Biochemist: The target is a C40 family peptidase from Levilactobacillus: MGGITPAGVDCSGLVYALHRALGYAIPRDAQDQFANGYPIAPEELVAGDLVFFAQDHGTGTIHHVGLYAGNGQMIHAPKPGKKVQLAPLTTTELAPEYAGARRFWQ

The starting binder is a nanobody, numbered sequentially along its chain: QVQLVESGGGLVQAGGSLRLSCAASGRTSGISRMGWFRQAQGKEREFVATIALKVGLTYYTNSVKGRFTISRDDATNTVYLQMNSLKPEDTAIYYCAARRKPSTEKYMKPSDVDYWGQGTQVTVSS

In silico complex, binder last:
Amino acid sequence: MGGITPAGVDCSGLVYALHRALGYAIPRDAQDQFANGYPIAPEELVAGDLVFFAQDHGTGTIHHVGLYAGNGQMIHAPKPGKKVQLAPLTTTELAPEYAGARRFWQ
Amino acid sequence: QVQLVESGGGLVQAGGSLRLSCAASGRTSGISRMGWFRQAQGKEREFVATIALKVGLTYYTNSVKGRFTISRDDATNTVYLQMNSLKPEDTAIYYCAARRKPSTEKYMKPSDVDYWGQGTQVTVSS
């Protein structure tokens, strides 16, 4: 609540809206974002990169995406209707499901 | 120009725990990942676990998920492998490994490794 909860924004919608605001076209849903972005190694992550999480310990179906914010953290909408939050990549329940990263703005 | 020194191996009964350490020295600033491989008698060296040093993301081979944890101490350039619920099939020489080149792959192959440690024996008795 608190006026910061984005009504109707899901994980892929958040990163979609942020890219649109900067003039970059990206797919609307997470599966297509993962399929079409330029692959980024973990060692090359910079703020603005998309980070993805998938079933089956990161090898199955993509179910979540966040925006890397630097310093091992991401900005994401955990579920539709939930507040956008800053979360560590490595200490969340999502960490074991890391699937890879993608960049569209380069 | 990088030297990797393992320690912490030994003999342990099934169900027990061991913690391996790998200290890296030399020109370590260009290393992108460190990890562990193991080689059982008569088998090829196989991937166990890796950690991407910049962001701390980890990946494990299926047979050790939930039992082994890789971690790092950046202040000492040391990577650890905590091995819990050990089984006789975990018996092997464990090798620390490091690579320089970034990768979008979650694991490492032996051919991707730039530096190997000398290995430390882990023996799990039944």

How does it sit?

Structural biologist: The structures are computed, so every effect on binding is a prediction, not a measurement. Binder Ser32, Arg33, Lys54 and Pro102 gather around Glu43 in a target loop, with Arg33 forming a salt bridge. In CDR2, Val55 rests on target Pro42, and Leu57 on target Leu89 and Tyr98. In CDR3, Thr104 lies along target Pro39, Ile40 and Ala41.

Biochemist: What happens with valine 55 to phenylalanine and serine 103 to glycine?

Structural biologist: That variant ranks far lower than the start and cannot be placed reliably. The ring might crowd target Pro42, or glycine might loosen CDR3, but the effects cannot be separated.

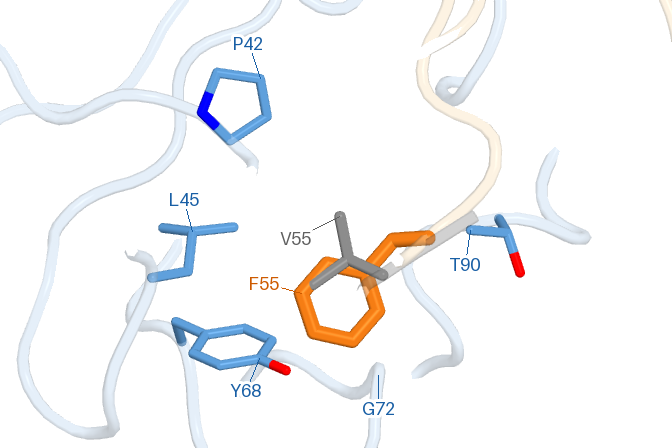
Valine 55 to phenylalanine near target Pro42 and Tyr68, with the old side chain gray, the new one orange and target residues blue. The close-ups each come from a single predicted structure, whose polar contacts are dashed; a bond that most other predictions lack is treated as absent in the text.

Biochemist: And leucine 57 to tyrosine with threonine 104 to isoleucine?

Structural biologist: It also ranks far lower, with no dependable binding geometry. One mutation adds a hydroxyl near target Leu89 and Tyr98, the other removes one beside target Pro39 to Ala41, and either could be responsible.

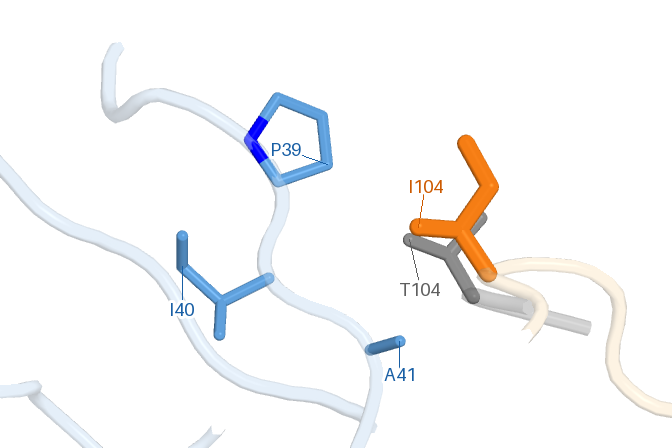
Threonine 104 to isoleucine beside target Pro39, Ile40 and Ala41.

Biochemist: What about leucine 57 to phenylalanine and proline 102 to histidine?

Structural biologist: This ranks higher and becomes the current lead. Binder Phe57 keeps target Leu89 and Tyr98 and adds Pro42, Phe53 and Thr90, suggesting that a ring fills this largely hydrophobic patch better. Binder His102 stays against target Glu43 and Glu44 and hydrogen bonds to the latter, which proline cannot do. Binder Thr58 also gains a backbone hydrogen bond with target Ala95.

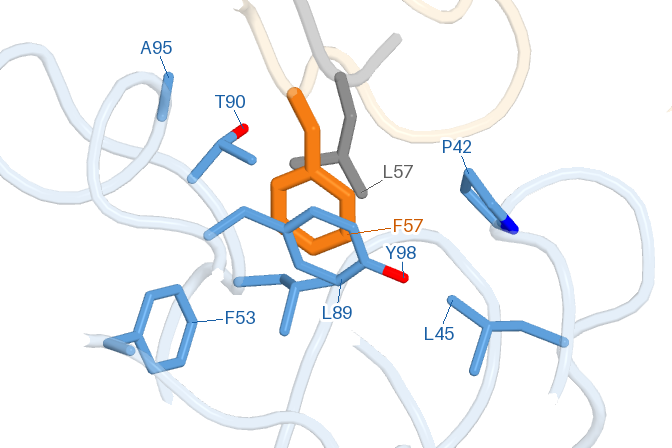
Leucine 57 to phenylalanine among target Pro42, Phe53, Leu89 and Tyr98.

Biochemist: Suppose we take phenylalanine 57 to leucine, threonine 58 to tryptophan, tyrosine 59 to glutamine and lysine 106 to threonine?

Structural biologist: The variant ranks lower than the current lead. Binder Leu57 gives up target Phe53 and Thr90, and binder Gln59 loses the ring's contact with target Thr59. Binder Trp58 touches target Ala95 and Pro96 but lacks the backbone bond. Those losses probably outweigh the new packing.

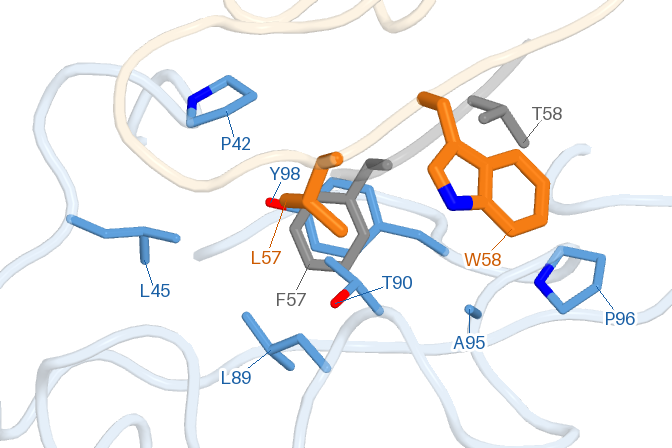
Phenylalanine 57 to leucine and threonine 58 to tryptophan near target Leu89, Ala95 and Pro96.

Biochemist: How about alanine 52 to phenylalanine with threonine 104 to asparagine?

Structural biologist: It ranks far lower, and its placement is uncertain. Binder Ala52 and Thr104 both meet the target loop from Pro39 to Pro42, so either mutation could disturb that fit.

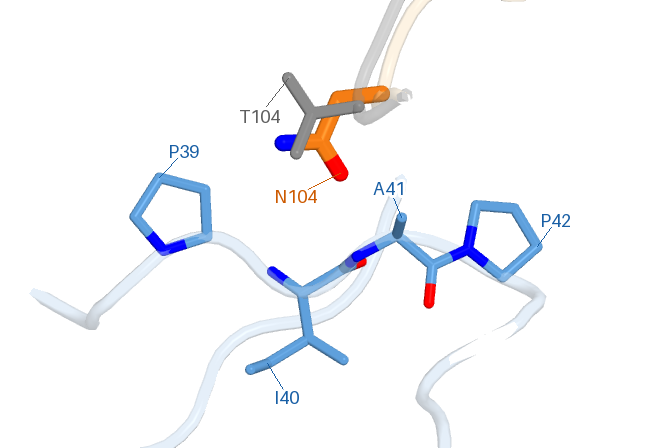
Threonine 104 to asparagine beside target Pro39 to Pro42.

Biochemist: And alanine 52 to phenylalanine, valine 55 to tyrosine, tyrosine 59 to phenylalanine and lysine 106 to leucine?

Structural biologist: Together they rank higher, and all are carried forward. Binder Tyr55 keeps valine's contacts with target Leu45, Leu89 and Thr90, reaches Gly72 and Tyr68, and hydrogen bonds to Tyr68. Binder Leu106 settles against target Tyr98 and Ala99, which lysine only grazes. Binder Phe52 and Phe59 keep their predecessors' partners, while framework Lys65 gains hydrogen bonds to target Asp56 and Thr59. Broader packing plausibly helps, and since Phe52 is tolerated here, suspicion in the previous variant shifts toward Asn104.

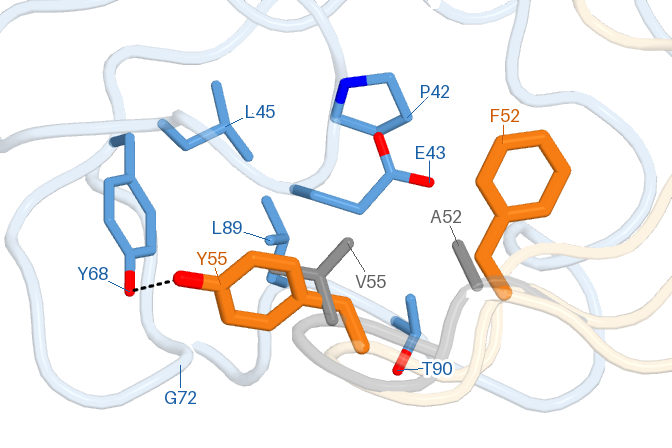
Valine 55 to tyrosine and alanine 52 to phenylalanine near target Pro42, Leu45 and Tyr68.

Biochemist: What do phenylalanine 52 to lysine and tyrosine 55 to asparagine do?

Structural biologist: They rank far lower, leaving no convincing complex. Lysine brings charge beside nonpolar target Pro42, and asparagine is probably too short to reach target Tyr68.

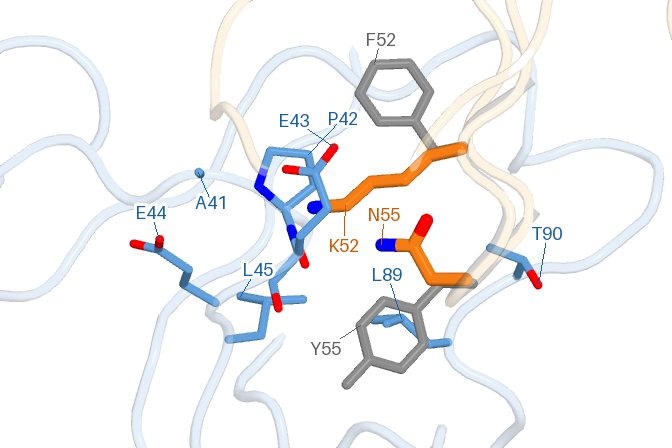
Tyrosine 55 to asparagine and phenylalanine 52 to lysine, laid onto the earlier design's pose near target Pro42 and Leu45.

Biochemist: Consider serine 32 to glutamate, tyrosine 55 to lysine, glycine 56 to serine and phenylalanine 57 to isoleucine.

Structural biologist: That ranks far lower, without a trustworthy pose. Likely causes are the removal of both rings around target Leu89 and a new negative charge facing target Glu43.

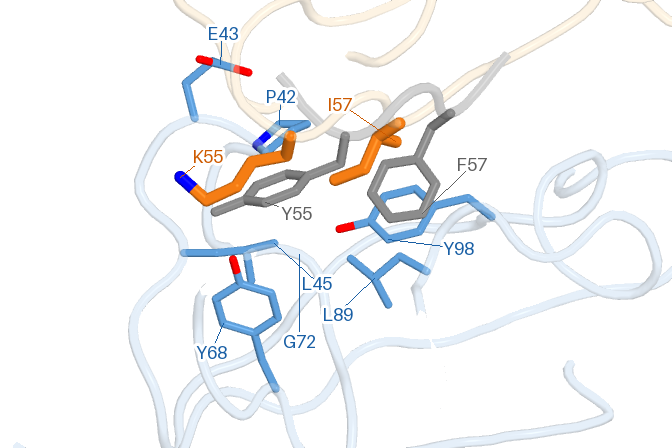
Phenylalanine 57 to isoleucine and tyrosine 55 to lysine near target Tyr68, Leu89 and Tyr98.

Biochemist: And tyrosine 55 to leucine with serine 103 to aspartate?

Structural biologist: Again the variant ranks far lower, its position unresolved. Leucine cannot supply the hydrogen bond to target Tyr68, and aspartate may be repelled by target Glu43, which serine just brushes.

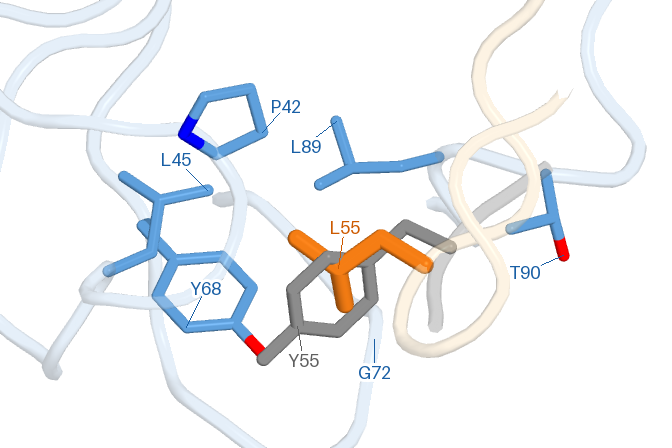
Tyrosine 55 to leucine among target Leu45, Tyr68 and Leu89.

Biochemist: What of serine 32 to threonine, tyrosine 55 to tryptophan, serine 103 to threonine and leucine 106 to methionine?

Structural biologist: It ranks lower. Binder Trp55 occupies tyrosine's site but trades the hydrogen bond with target Tyr68 for one to the backbone of Pro42. Binder Met106 loses target Ala99. The threonines keep the serines' contacts, so positions 55 and 106 seem the likelier causes.

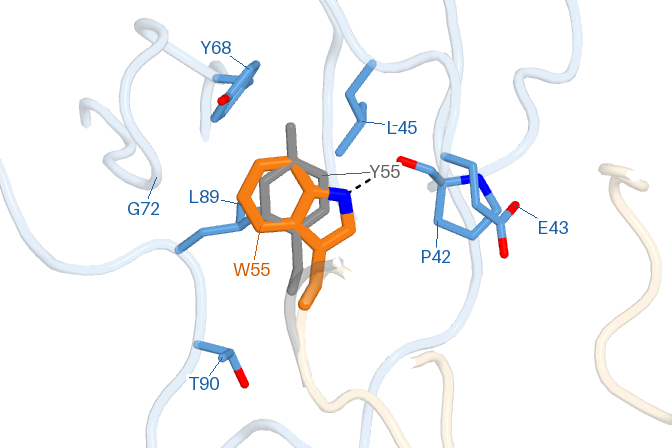
Tyrosine 55 to tryptophan near target Pro42, Leu45 and Tyr68.

Biochemist: How do serine 32 to arginine and arginine 33 to aspartate fare?

Structural biologist: The pair ranks far lower and yields no reliable arrangement. An acid replaces the salt bridge partner of target Glu43, and an arginine next door apparently cannot compensate.

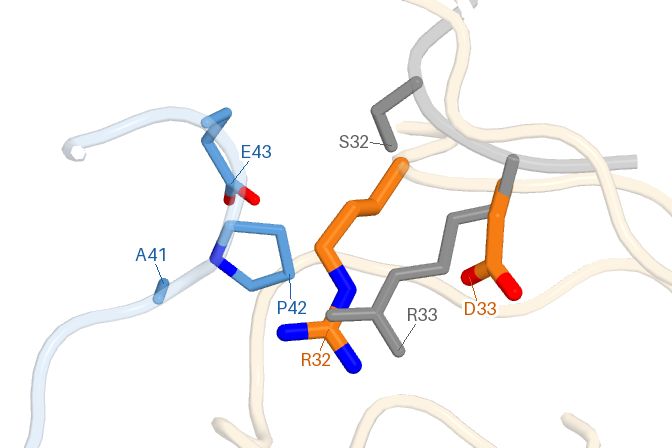
Serine 32 to arginine and arginine 33 to aspartate beside target Glu43.

Biochemist: What about phenylalanine 52 to alanine, tyrosine 55 to valine, phenylalanine 57 to leucine and histidine 102 to proline?

Structural biologist: Restoring those starting residues ranks far lower. Binder Val55 reaches only target Pro42, Ala52 hardly meets it, and binder Leu57 retains just target Leu89 and Tyr98. Hydrogen bonds to target Tyr68, Glu44 and Ala95 disappear, supporting the value of the larger residues as a group.

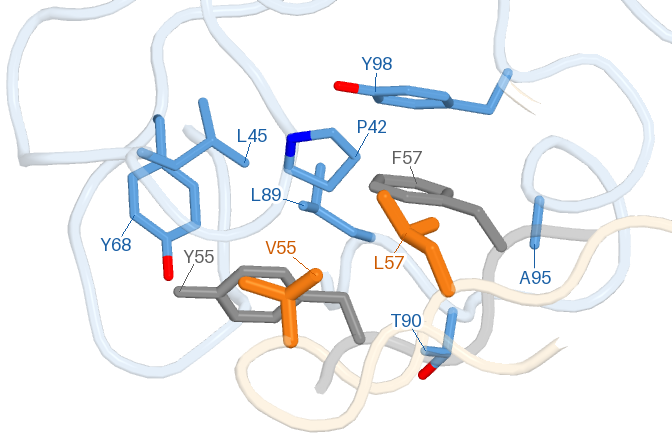
Phenylalanine 57 to leucine and tyrosine 55 to valine near target Pro42, Tyr68 and Leu89.

Biochemist: And arginine 33 to lysine, phenylalanine 57 to glycine, phenylalanine 59 to serine and leucine 106 to arginine?

Structural biologist: This ranks far lower, with no credible docking. It strips away the rings that meet target Leu89, Tyr98 and Thr59 and puts charge beside target Ala99, probably sacrificing too much nonpolar contact.

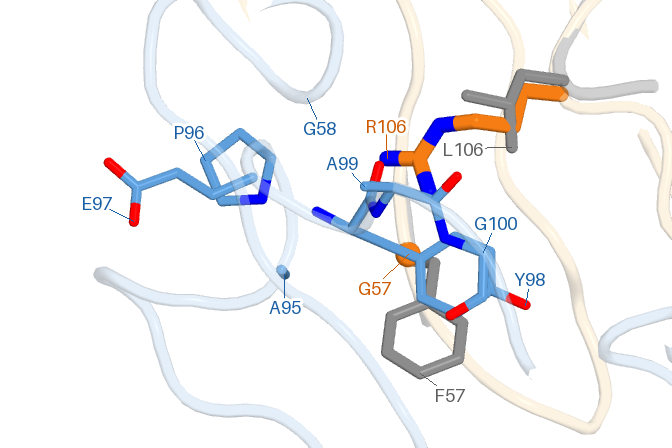
Phenylalanine 57 to glycine and leucine 106 to arginine, laid onto the earlier design's pose near target Tyr98 and Ala99.

Biochemist: Take lysine 54 to serine, tyrosine 55 to tryptophan, threonine 58 to phenylalanine and leucine 106 to glutamate.

Structural biologist: The result ranks far lower and is too uncertain to show contacts. An earlier variant still docks with Trp55, so the other mutations probably contribute, perhaps by removing lysine from target Glu43 or pressing an acid against target Tyr98 and Ala99.

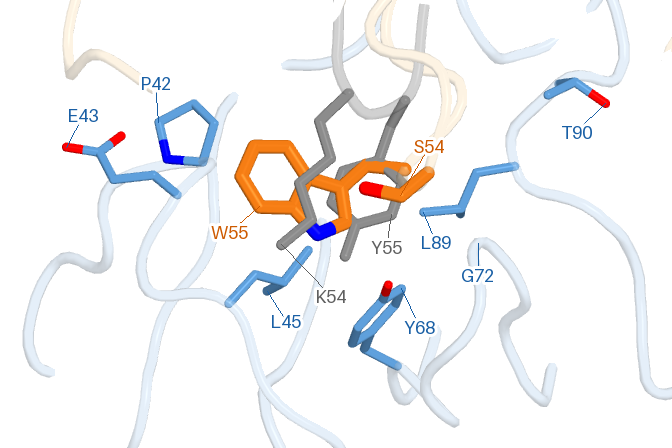
Tyrosine 55 to tryptophan and lysine 54 to serine near target Glu43 and Tyr68.

Biochemist: What happens with tyrosine 107 to glutamate and proline 110 to glutamate?

Structural biologist: That ranks higher and becomes the current lead. Neither CDR3 position contacts the target steadily, before or after. Binder Tyr55 loses its backbone bond to target Thr90, and binder Phe57 loses target Phe53 and Thr90, so the contacts do not explain the gain.

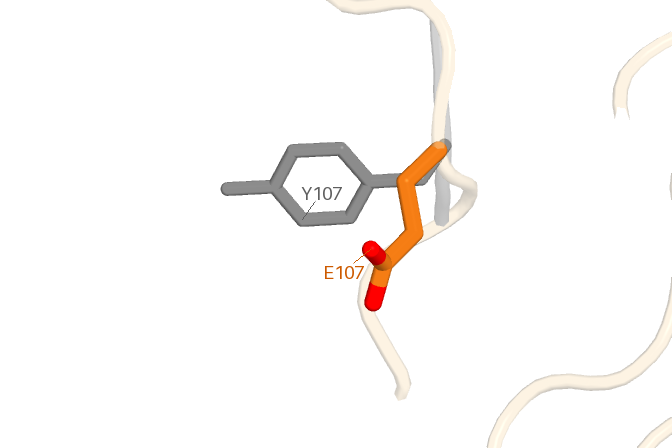
Tyrosine 107 to glutamate, with no target residue close enough to draw.

Biochemist: And arginine 33 to leucine with phenylalanine 59 to tryptophan?

Structural biologist: Against the current lead, it ranks far lower. Target Glu43 loses both its salt bridge and its contact with binder Ser32, a plausible cost. Binder Trp59 keeps target Thr59 and adds Gly58.

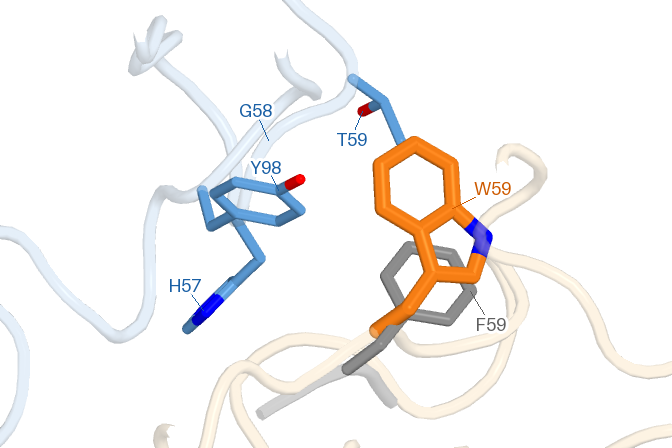
Phenylalanine 59 to tryptophan beside target Gly58 and Thr59.

Biochemist: What if serine 32 to glutamine accompanies phenylalanine 59 to tryptophan?

Structural biologist: It too ranks far lower, although binder Gln32 still meets target Glu43 and the salt bridge survives. Binder Trp59 again adds target Gly58. As the shared mutation it is suspect, though the contacts reveal no reason.

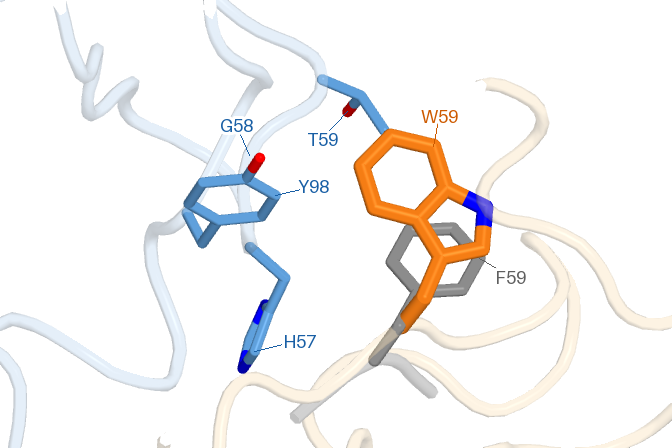
Phenylalanine 59 to tryptophan near target His57, Gly58, Thr59 and Tyr98.

Biochemist: How about phenylalanine 52 to tryptophan, tyrosine 55 to valine, histidine 102 to serine and lysine 109 to tyrosine?

Structural biologist: This variant ranks lower. Binder Trp52 adds target Tyr98, but binder Val55 abandons target Leu45, Tyr68 and Gly72, and the Arg33 salt bridge is lost, probably outweighing that addition. Binder Ser102 still hydrogen bonds to target Glu44, while position 109 makes no lasting contact.

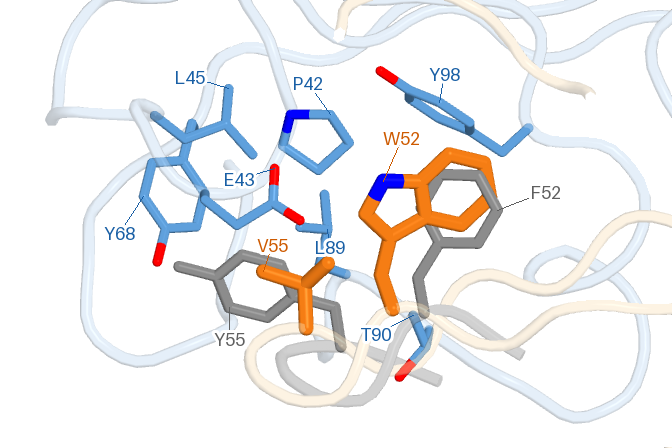
Tyrosine 55 to valine and phenylalanine 52 to tryptophan near target Pro42, Tyr68 and Tyr98.

Biochemist: And phenylalanine 52 to tryptophan, phenylalanine 57 to leucine, phenylalanine 59 to tyrosine and histidine 102 to serine?

Structural biologist: It ranks far lower. Binder Leu57 exchanges target Leu89 for Thr90, while binder Tyr59 stays on target Thr59. The Arg33 salt bridge vanishes again, hinting that binder Trp52 or Ser102 disturbs the arrangement around target Glu43.

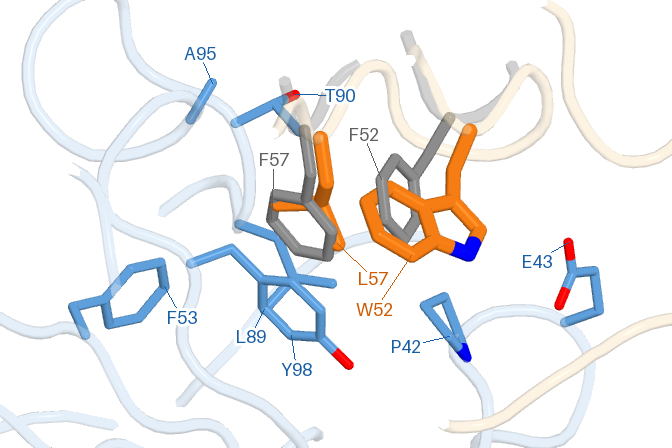
Phenylalanine 57 to leucine and phenylalanine 52 to tryptophan near target Pro42, Leu89 and Tyr98.

Biochemist: Which design comes out best overall?

Structural biologist: The current lead, carrying Phe52, Tyr55, Phe57, Phe59, His102, Leu106, Glu107 and Glu110. It ranks far higher than the start, with a confidently predicted interface: QVQLVESGGGLVQAGGSLRLSCAASGRTSGISRMGWFRQAQGKEREFVATIFLKYGFTFYTNSVKGRFTISRDDATNTVYLQMNSLKPEDTAIYYCAARRKHSTELEMKESDVDYWGQGTQVTVSS

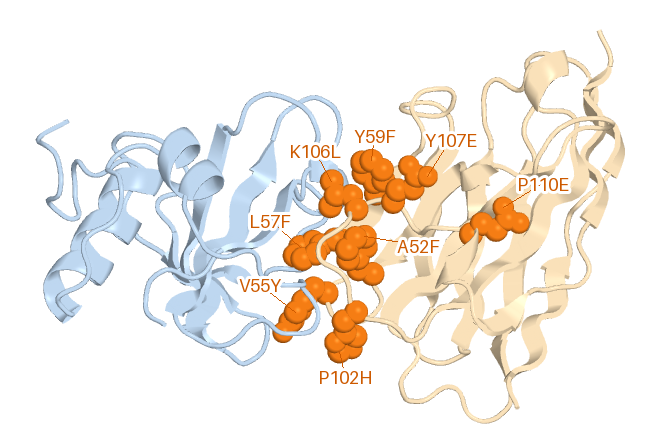
The whole final complex, target pale blue and binder pale orange, with side chains that differ from the start as orange spheres.

Biochemist: So what does this target want from a binder?

Structural biologist: The predictions favor an aromatic CDR2: tyrosine at 55 to cover target Leu45 and Leu89 and hydrogen bond to Tyr68, and phenylalanine at 57 against target Pro42, Leu89 and Tyr98. Phenylalanines at 52 and 59 fit against target Pro42 and Thr59. Target Glu43 and Glu44 suit arginine at binder position 33 and a hydrogen bonding partner such as histidine at 102. Threonine at 104 follows target Pro39 and Ile40, and leucine at 106 covers target Tyr98 and Ala99. Glutamates at 107 and 110 are favored together, for unclear reasons.

The predictions disfavor acids facing target Glu43, small or charged replacements for the CDR2 rings, and enlarging those rings to tryptophan. Because the mutations come in groups, each preference at a single position remains an inference.